Q: The target is a GntR family transcriptional regulator from Peptoniphilaceae, with this sequence: MEIFLNDTKDPLYLKIFFAIREKIMLGQLKNNEQLPSVRELSTQLNVSVLTVKKAYDELEKNGLAFTIAGKGSFVKNIGIDSIKENKLLDIQKILEKILEDAESFGITKDDIENIIKYL

The starting nanobody, numbered sequentially along its chain, is: QVQLVESGGGLVQAGDSLTLSCAASGRTNDIFLMGWFRQHPGKEREFVASIYWLTKKTYYADSVKGRFTISRDDVKNMVYLQMNSLKPEDTAVYYCAAAEGFSGYDVAEDFDYWGQGTQVTVSS

Co-folded model of the target and the binder:
Amino acid sequence: MEIFLNDTKDPLYLKIFFAIREKIMLGQLKNNEQLPSVRELSTQLNVSVLTVKKAYDELEKNGLAFTIAGKGSFVKNIGIDSIKENKLLDIQKILEKILEDAESFGITKDDIENIIKYL
Amino acid sequence: QVQLVESGGGLVQAGDSLTLSCAASGRTNDIFLMGWFRQHPGKEREFVASIYWLTKKTYYADSVKGRFTISRDDVKNMVYLQMNSLKPEDTAVYYCAAAEGFSGYDVAEDFDYWGQGTQVTVSS
């Protein structure tokens, strides 16, 4: 896998994370495609194994990769549809909390919908 | 946590149509994706169709594109599989499945909950 680290102030592990995420978003890494081993990418980029591991952990936290013990790390299907769905689920959870809090003040769903309508 | 119940399976003739239904109950707030898989006798489960819960974006296996339609009831926690122009090779146990997290649309291992299955038999 060929990636290029930008010249930003971000920690190295985030640079690696952003570079891989960009390849996934551009469709250059497909669902279930195997990522390089942590050692392989560490050697290729001349960075510590720990830095690469941390980047892969960040990919997993963001649902962009998964690990199968003894097999390695793999790209999770992320297409724009999955990312949009995930963000909407986050938004739904926030709205549920808002509606729950509002209920105790007699504020209805219709009241909230009206606020959204005129934003 | 999430319980899935399929219905609508049965015996039909080649060329017929059939609608499968899947009712989701329990803690459904975090459903990300629902789908249908099928298992032919002696084979592993294979992907049929899936739908993202909030966006309703759909995906289909190549073998069913143009013949099958997955949909969701906006008011109920129901997912449907409309199967048109059925063929003998569509004969299988059909399973409803749900995923509660960032998941691939066609990867069985990403689905957390499964129904018991409903038999569809298409005679020639």

A: All structures and changes in binding described here are predictions, not measurements.

Q: What does Tyr105Arg do in the nanobody's CDR3?

A: It ranks about level with the starting sequence, which remains the parent. Tyr105 has no steady contact with the target, and the arginine variant cannot be placed reliably, so its contacts are unknown.

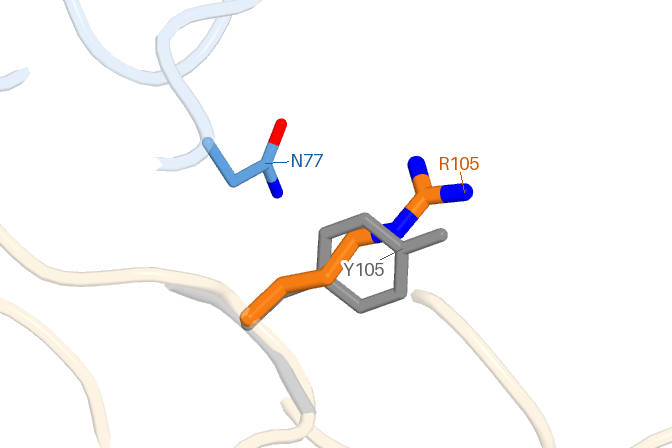
Tyr105Arg overlaid on the parent's pose near target Asn77, with the old side chain gray, the new one orange and target residues blue. Throughout, dashed lines are the polar contacts of just the one model drawn; the discussion ignores those that don't recur across predictions.

Q: What about Thr55Ser in CDR2?

A: Predicted affinity increases, and this becomes the parent sequence. Serine keeps threonine's backbone and side-chain hydrogen bonds to target Glu85 but gives up the contact with target Lys84. The binder's Leu54 gains contact with target Gln92, while its Phe102 stops resting against target Lys76. Removing the methyl group may let the loop settle more comfortably on the helix.

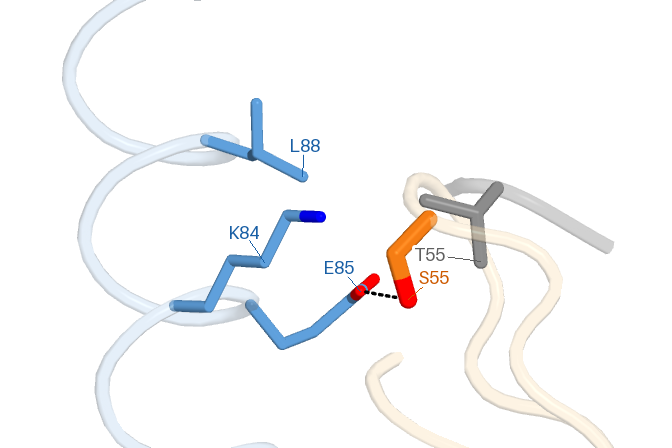
Thr55Ser with target Lys84, Glu85 and Leu88.

Q: How does Asn29Asp + Tyr105Phe fare?

A: Predicted binding is essentially unchanged, so the parent stays. Asn29 in CDR1 only grazes target Leu89 and Gln92, and Tyr105 only grazes target Ile78. Neither replacement makes a lasting contact, so little seems to be at stake.

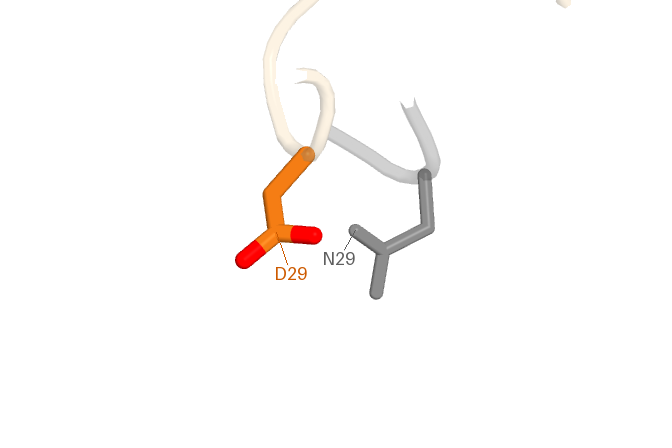
Asn29Asp, with no target residue near enough to draw.

Q: And Gly104Asn in CDR3?

A: It ranks about the same and is not kept. Asparagine lies against target Ile78, which glycine only brushes, but its amide finds no hydrogen-bond partner on the target in this model.

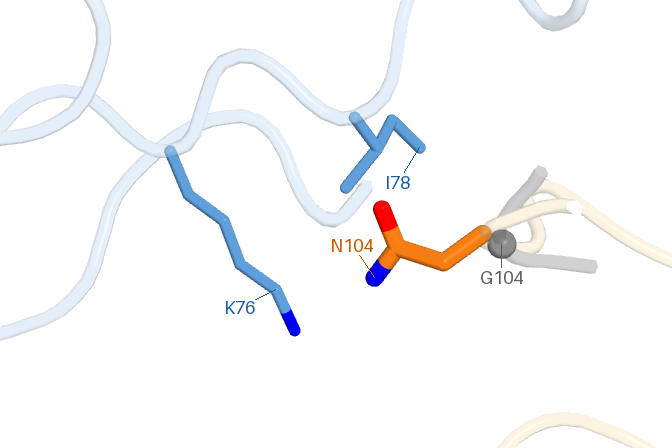
Gly104Asn with target Lys76 and Ile78.

Q: What follows from Tyr52Ser in CDR2?

A: Predicted binding is weaker, and the parent stands. The tyrosine ring covers target Asp81, Ser82 and Glu85 along a helix. Serine is probably too small to replace that surface, though the variant's pose is too uncertain to confirm this.

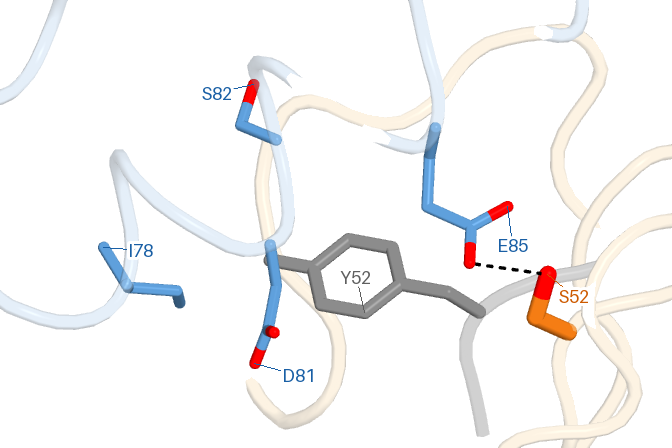
Tyr52Ser with target Ile78, Asp81, Ser82 and Glu85.

Q: Where does Ser103Gln in CDR3 rank?

A: About even with the parent, which is retained. Ser103 makes a backbone hydrogen bond to target Ser82, whereas glutamine has no steady contact. The contacts do not explain why that loss costs so little.

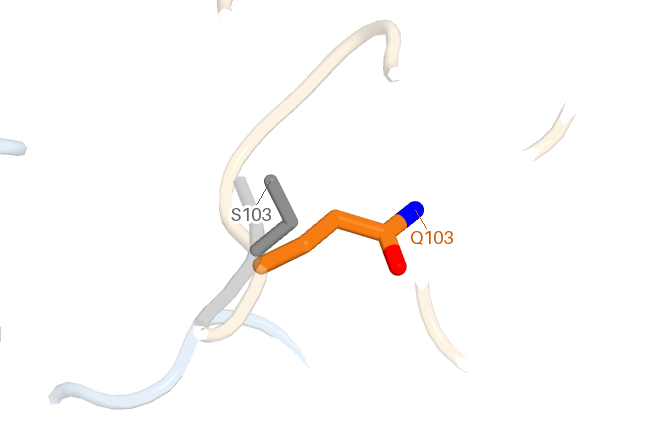
Ser103Gln, with the parent overlaid on the new pose and no target residue near enough to draw.

Q: What happens with Phe32Thr + Leu33Ala in CDR1?

A: The pair is superior by the score and becomes the parent sequence. Phe32 spreads over target Ser82, Glu85, Asn86 and Leu89, while threonine touches only Glu85. Position 33 makes no steady target contact either way. In CDR3, Gly101 gains a backbone hydrogen bond to target Asn86, and Phe102 trades target Ser82 for Asn62. Smaller CDR1 side chains may give CDR3 room to settle, but neither mutation can be credited alone.

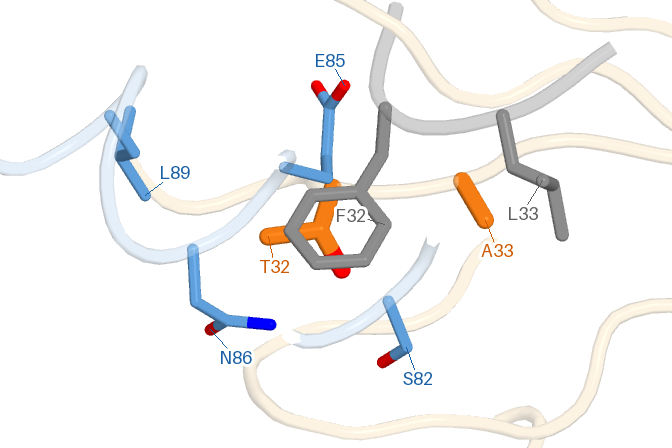
Phe32Thr + Leu33Ala with target Ser82, Glu85, Asn86 and Leu89.

Q: How about Phe102Arg in CDR3?

A: Predicted affinity decreases, so phenylalanine stays. Arginine still touches target Asn62 and Asn86 and adds a salt bridge to Asp90, but it leaves the target's Ile78 and Ile83. The binder's Tyr52 gains a hydrogen bond to target Ser82, while Thr32 and Gly101 lose their contacts. An ion pair appears to be a poor exchange for covering hydrophobic side chains.

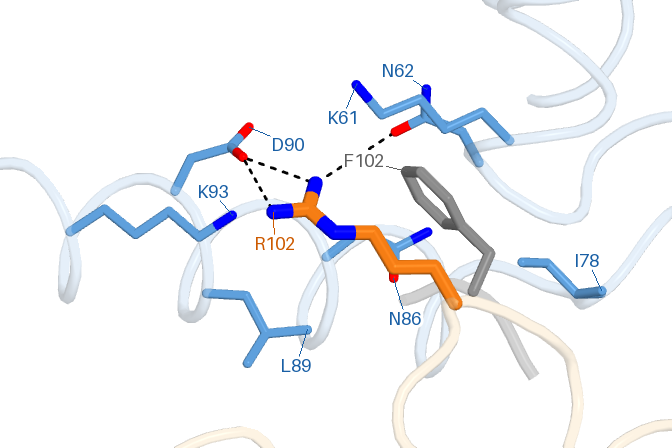
Phe102Arg with target Asn62, Ile78, Asn86, Asp90 and nearby residues.

Q: What is the result of Asp30Gln + Tyr59Trp?

A: This candidate ranks lower and is set aside. In CDR1, the salt bridge from Asp30 to target Lys93 becomes a hydrogen bond from neutral glutamine. In CDR2, tryptophan leans on target Asp81 without tyrosine's hydrogen bond, although the binder's Lys57 gains a salt bridge to that aspartate. Either the lost charge or the bulkier ring could be responsible.

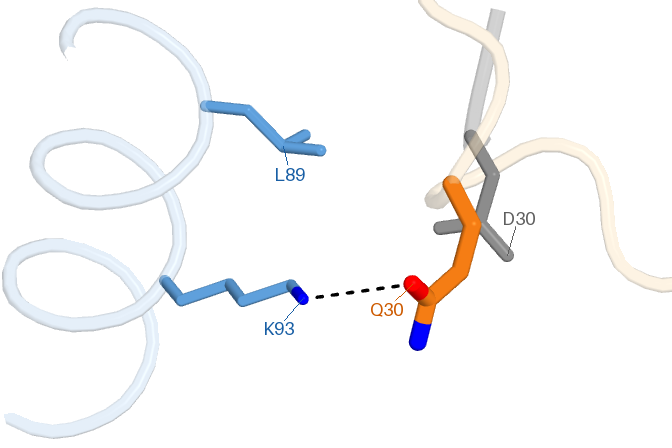
Asp30Gln with target Leu89 and Lys93.

Q: And Ser55Gly + Tyr59Trp, both in CDR2?

A: Predicted binding is far weaker, and the parent is unchanged. No dependable pose emerges, but glycine lacks the hydroxyl that Ser55 offers target Glu85, and tryptophan lacks the one Tyr59 offers target Asp81. The drop is larger than in the previous candidate with Tyr59Trp, which suggests a role for serine without isolating it.

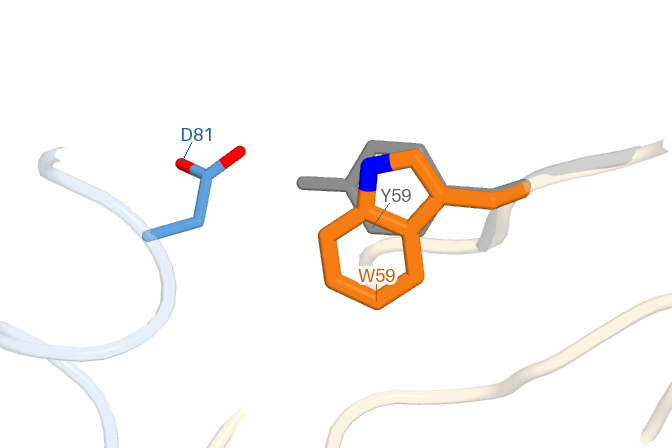
Tyr59Trp overlaid on the parent's pose near target Asp81.

Q: What does Gly104Asn do on the current parent?

A: It ranks far higher and becomes the parent sequence. Glycine has no steady contact here, whereas asparagine hydrogen-bonds to the backbone of target Asn77 and Gly79, in a loop. The binder's Phe102 now reaches target Arg21 and Met25, and its packing against target Asn62 gives way to a hydrogen bond between their backbones.

The same mutation made little difference before Phe32Thr + Leu33Ala. That pair seems to position CDR3 so that the amide can find partners, which shows why a neutral mutation can be worth revisiting.

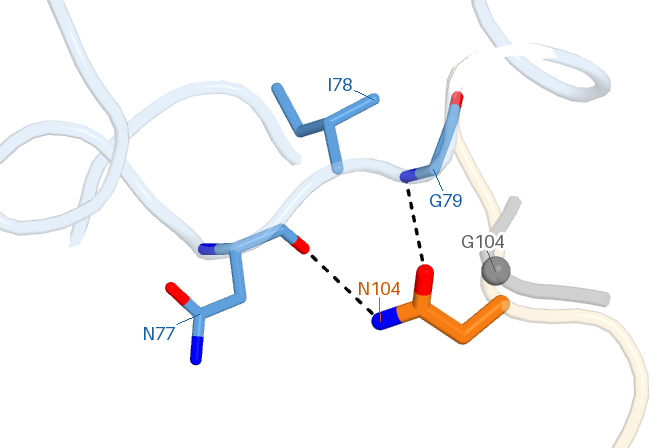
Gly104Asn with target Asn77, Ile78 and Gly79.

Q: Does Asp112Ala in CDR3 change anything?

A: Predicted affinity holds about steady, and the mutation is not adopted. Neither residue has a steady contact with the target, so this charge appears to matter little to the interface.

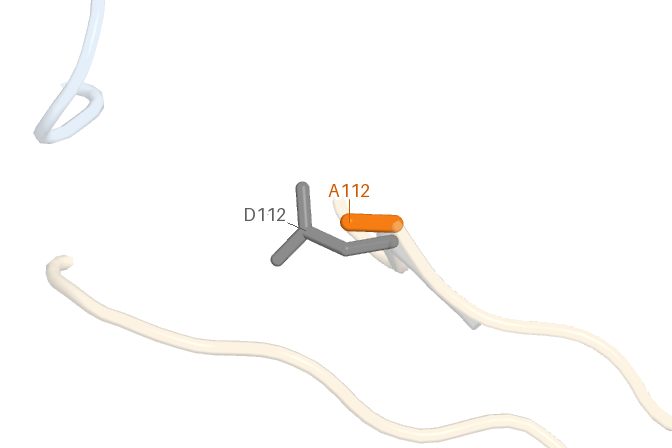
Asp112Ala, with no target residue near enough to draw.

Q: How does Tyr59Phe compare?

A: It is roughly equal by the score, and tyrosine stays. Phenylalanine keeps the ring against target Asp81 but loses the hydrogen bond to it. The hydroxyl therefore looks dispensable, and its absence alone probably does not explain the candidates with Tyr59Trp.

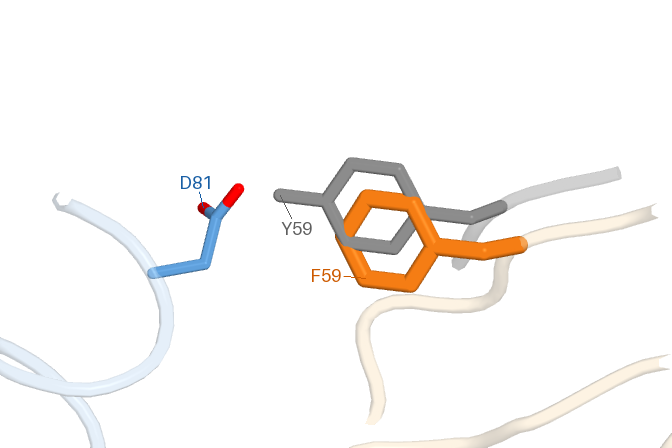
Tyr59Phe with target Asp81.

Q: What comes of Ser103Thr?

A: It is predicted to weaken binding and is dropped. The backbone hydrogen bond to target Ser82 survives, but the binder's neighboring Asn104 loses its bond to target Gly79. Glutamine was tolerated in an earlier parent, so the trouble may be threonine's branching close to the backbone, or the more exacting fit that comes with Asn104.

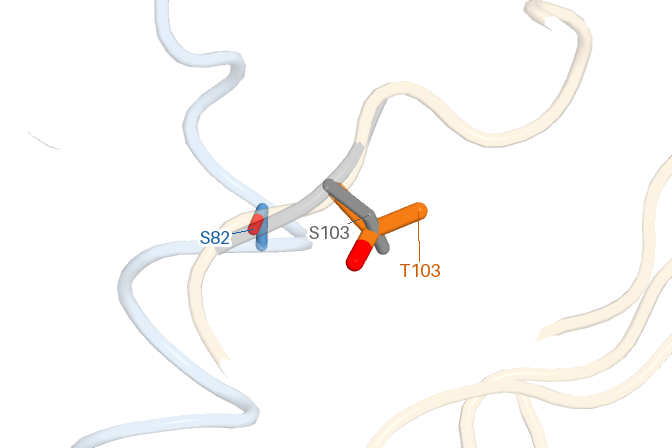
Ser103Thr with target Ser82.

Q: And Leu54Tyr in CDR2?

A: The candidate is inferior by the score, so leucine remains. Tyrosine keeps the backbone hydrogen bond to target Glu85 and the contacts with Glu85, Leu88, Leu89 and Gln92, and it adds a hydrogen bond to Gln92. However, the binder's Phe102 loses contact with target Arg21. The larger ring may shift the nanobody a little, though the local contacts do not explain the decline.

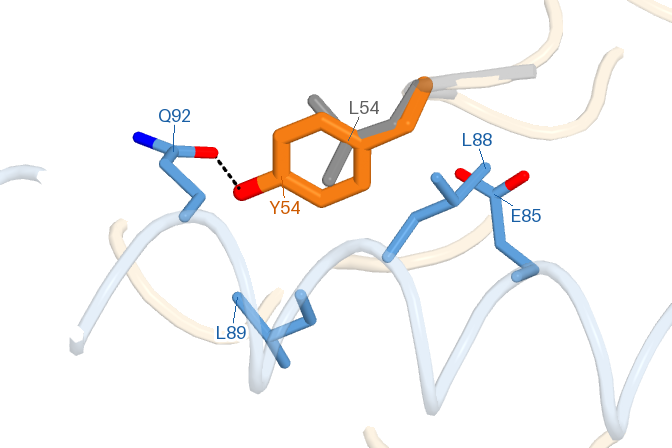
Leu54Tyr with target Glu85, Leu88, Leu89 and Gln92.

Q: What about Gly101Met + Phe102Val in CDR3?

A: Predicted affinity decreases sharply, and the parent is kept. Methionine loses glycine's backbone hydrogen bond to target Asn86. Phe102 nestles among target Arg21, Met25, Leu64, Ile78, Ile83 and Asn86, whereas valine merely skims Ser82 and Asn86. The binder's Thr32 and Leu54 also stop pressing against target Glu85, and Ser103 loses its bond to target Ser82. The disruption is broad and cannot be assigned to either mutation.

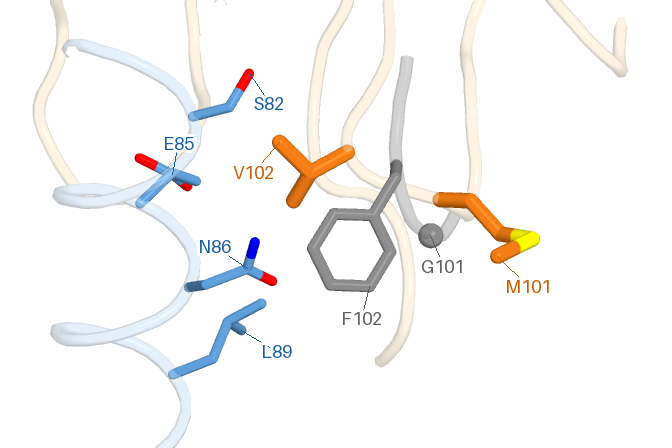
Gly101Met + Phe102Val, with the parent overlaid on the new pose, near target Ser82, Glu85, Asn86 and Leu89.

Q: How does Phe102Leu do?

A: It ranks far lower and is not carried forward. Leucine keeps contact with target Leu64, Ile78, Ile83 and Asn86, and adds a contact with Ser82 and a backbone hydrogen bond to Asn86. It no longer reaches target Arg21 or Met25, and the backbone bond to Asn62 disappears. Hydrophobicity alone seems insufficient, as this pocket appears to need the length and flat shape of the ring.

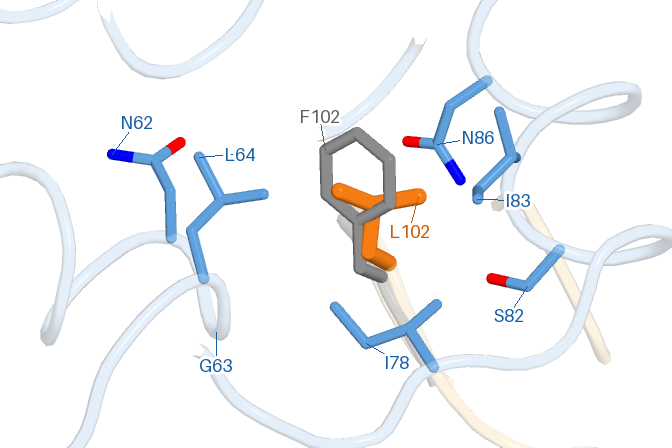
Phe102Leu with target Asn62, Leu64, Ile78, Ile83, Asn86 and nearby residues.

Q: What is the effect of Gly101His?

A: Predicted binding is much weaker, so glycine stays. Histidine only brushes target Lys61 and Asn62, the backbone hydrogen bond to target Asn86 is gone, and the binder's Asn104 loses its bond to target Gly79. Methionine here also lacked the Asn86 bond, suggesting that the loop needs glycine's small size or backbone flexibility.

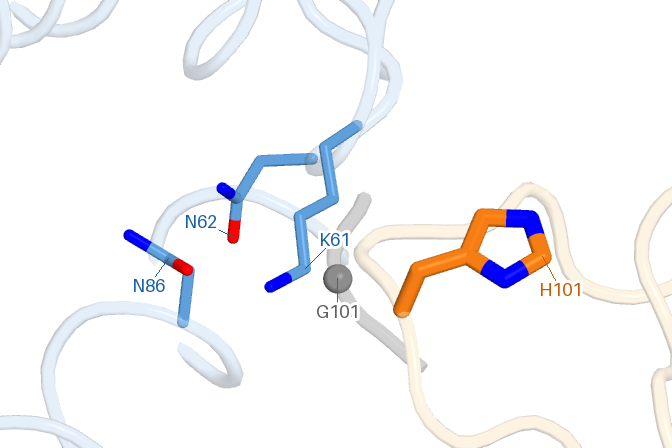
Gly101His with target Lys61, Asn62 and Asn86.

Q: Which design is best overall?

A: The one carrying Phe32Thr + Leu33Ala + Thr55Ser + Gly104Asn. It ranks far higher than the start, and its predicted interface is moderately confident.

Its sequence is: QVQLVESGGGLVQAGDSLTLSCAASGRTNDITAMGWFRQHPGKEREFVASIYWLSKKTYYADSVKGRFTISRDDVKNMVYLQMNSLKPEDTAVYYCAAAEGFSNYDVAEDFDYWGQGTQVTVSS

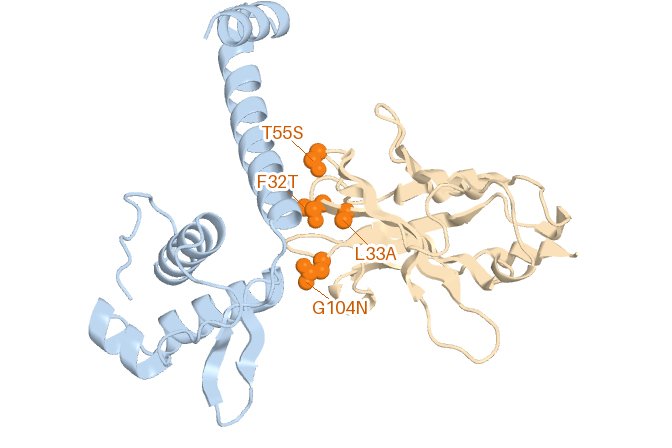
The final complex, with the target pale blue, the binder pale orange and side chains that differ from the start as orange spheres.

Q: What does this target want from a binder?

A: The predictions favor a CDR3 that sets the ring of Phe102 among target Arg21, Met25, Leu64, Ile78 and Ile83. Around it, they favor Gly101 bonding to target Asn86, Ser103 to target Ser82, and the amide of Asn104 to the target's loop backbone. Asn104 helps only once the smaller Thr32 and Ala33 are present.

Along the target's helix, they favor a ring at binder position 52, leucine at 54 against target Leu88 and Leu89, a small hydroxyl side chain at 55 for target Glu85, and tyrosine or phenylalanine at 59 beside target Asp81. The binder's Asp30 and Asp110 pair with target Lys93 and Lys76 respectively, though neither is tested alone.

They disfavor bulk at binder position 101, arginine or aliphatic replacements at 102, threonine at 103, serine at 52 and tyrosine at 54. A new hydrogen bond or salt bridge is not expected to help if it comes at the cost of Phe102's fit.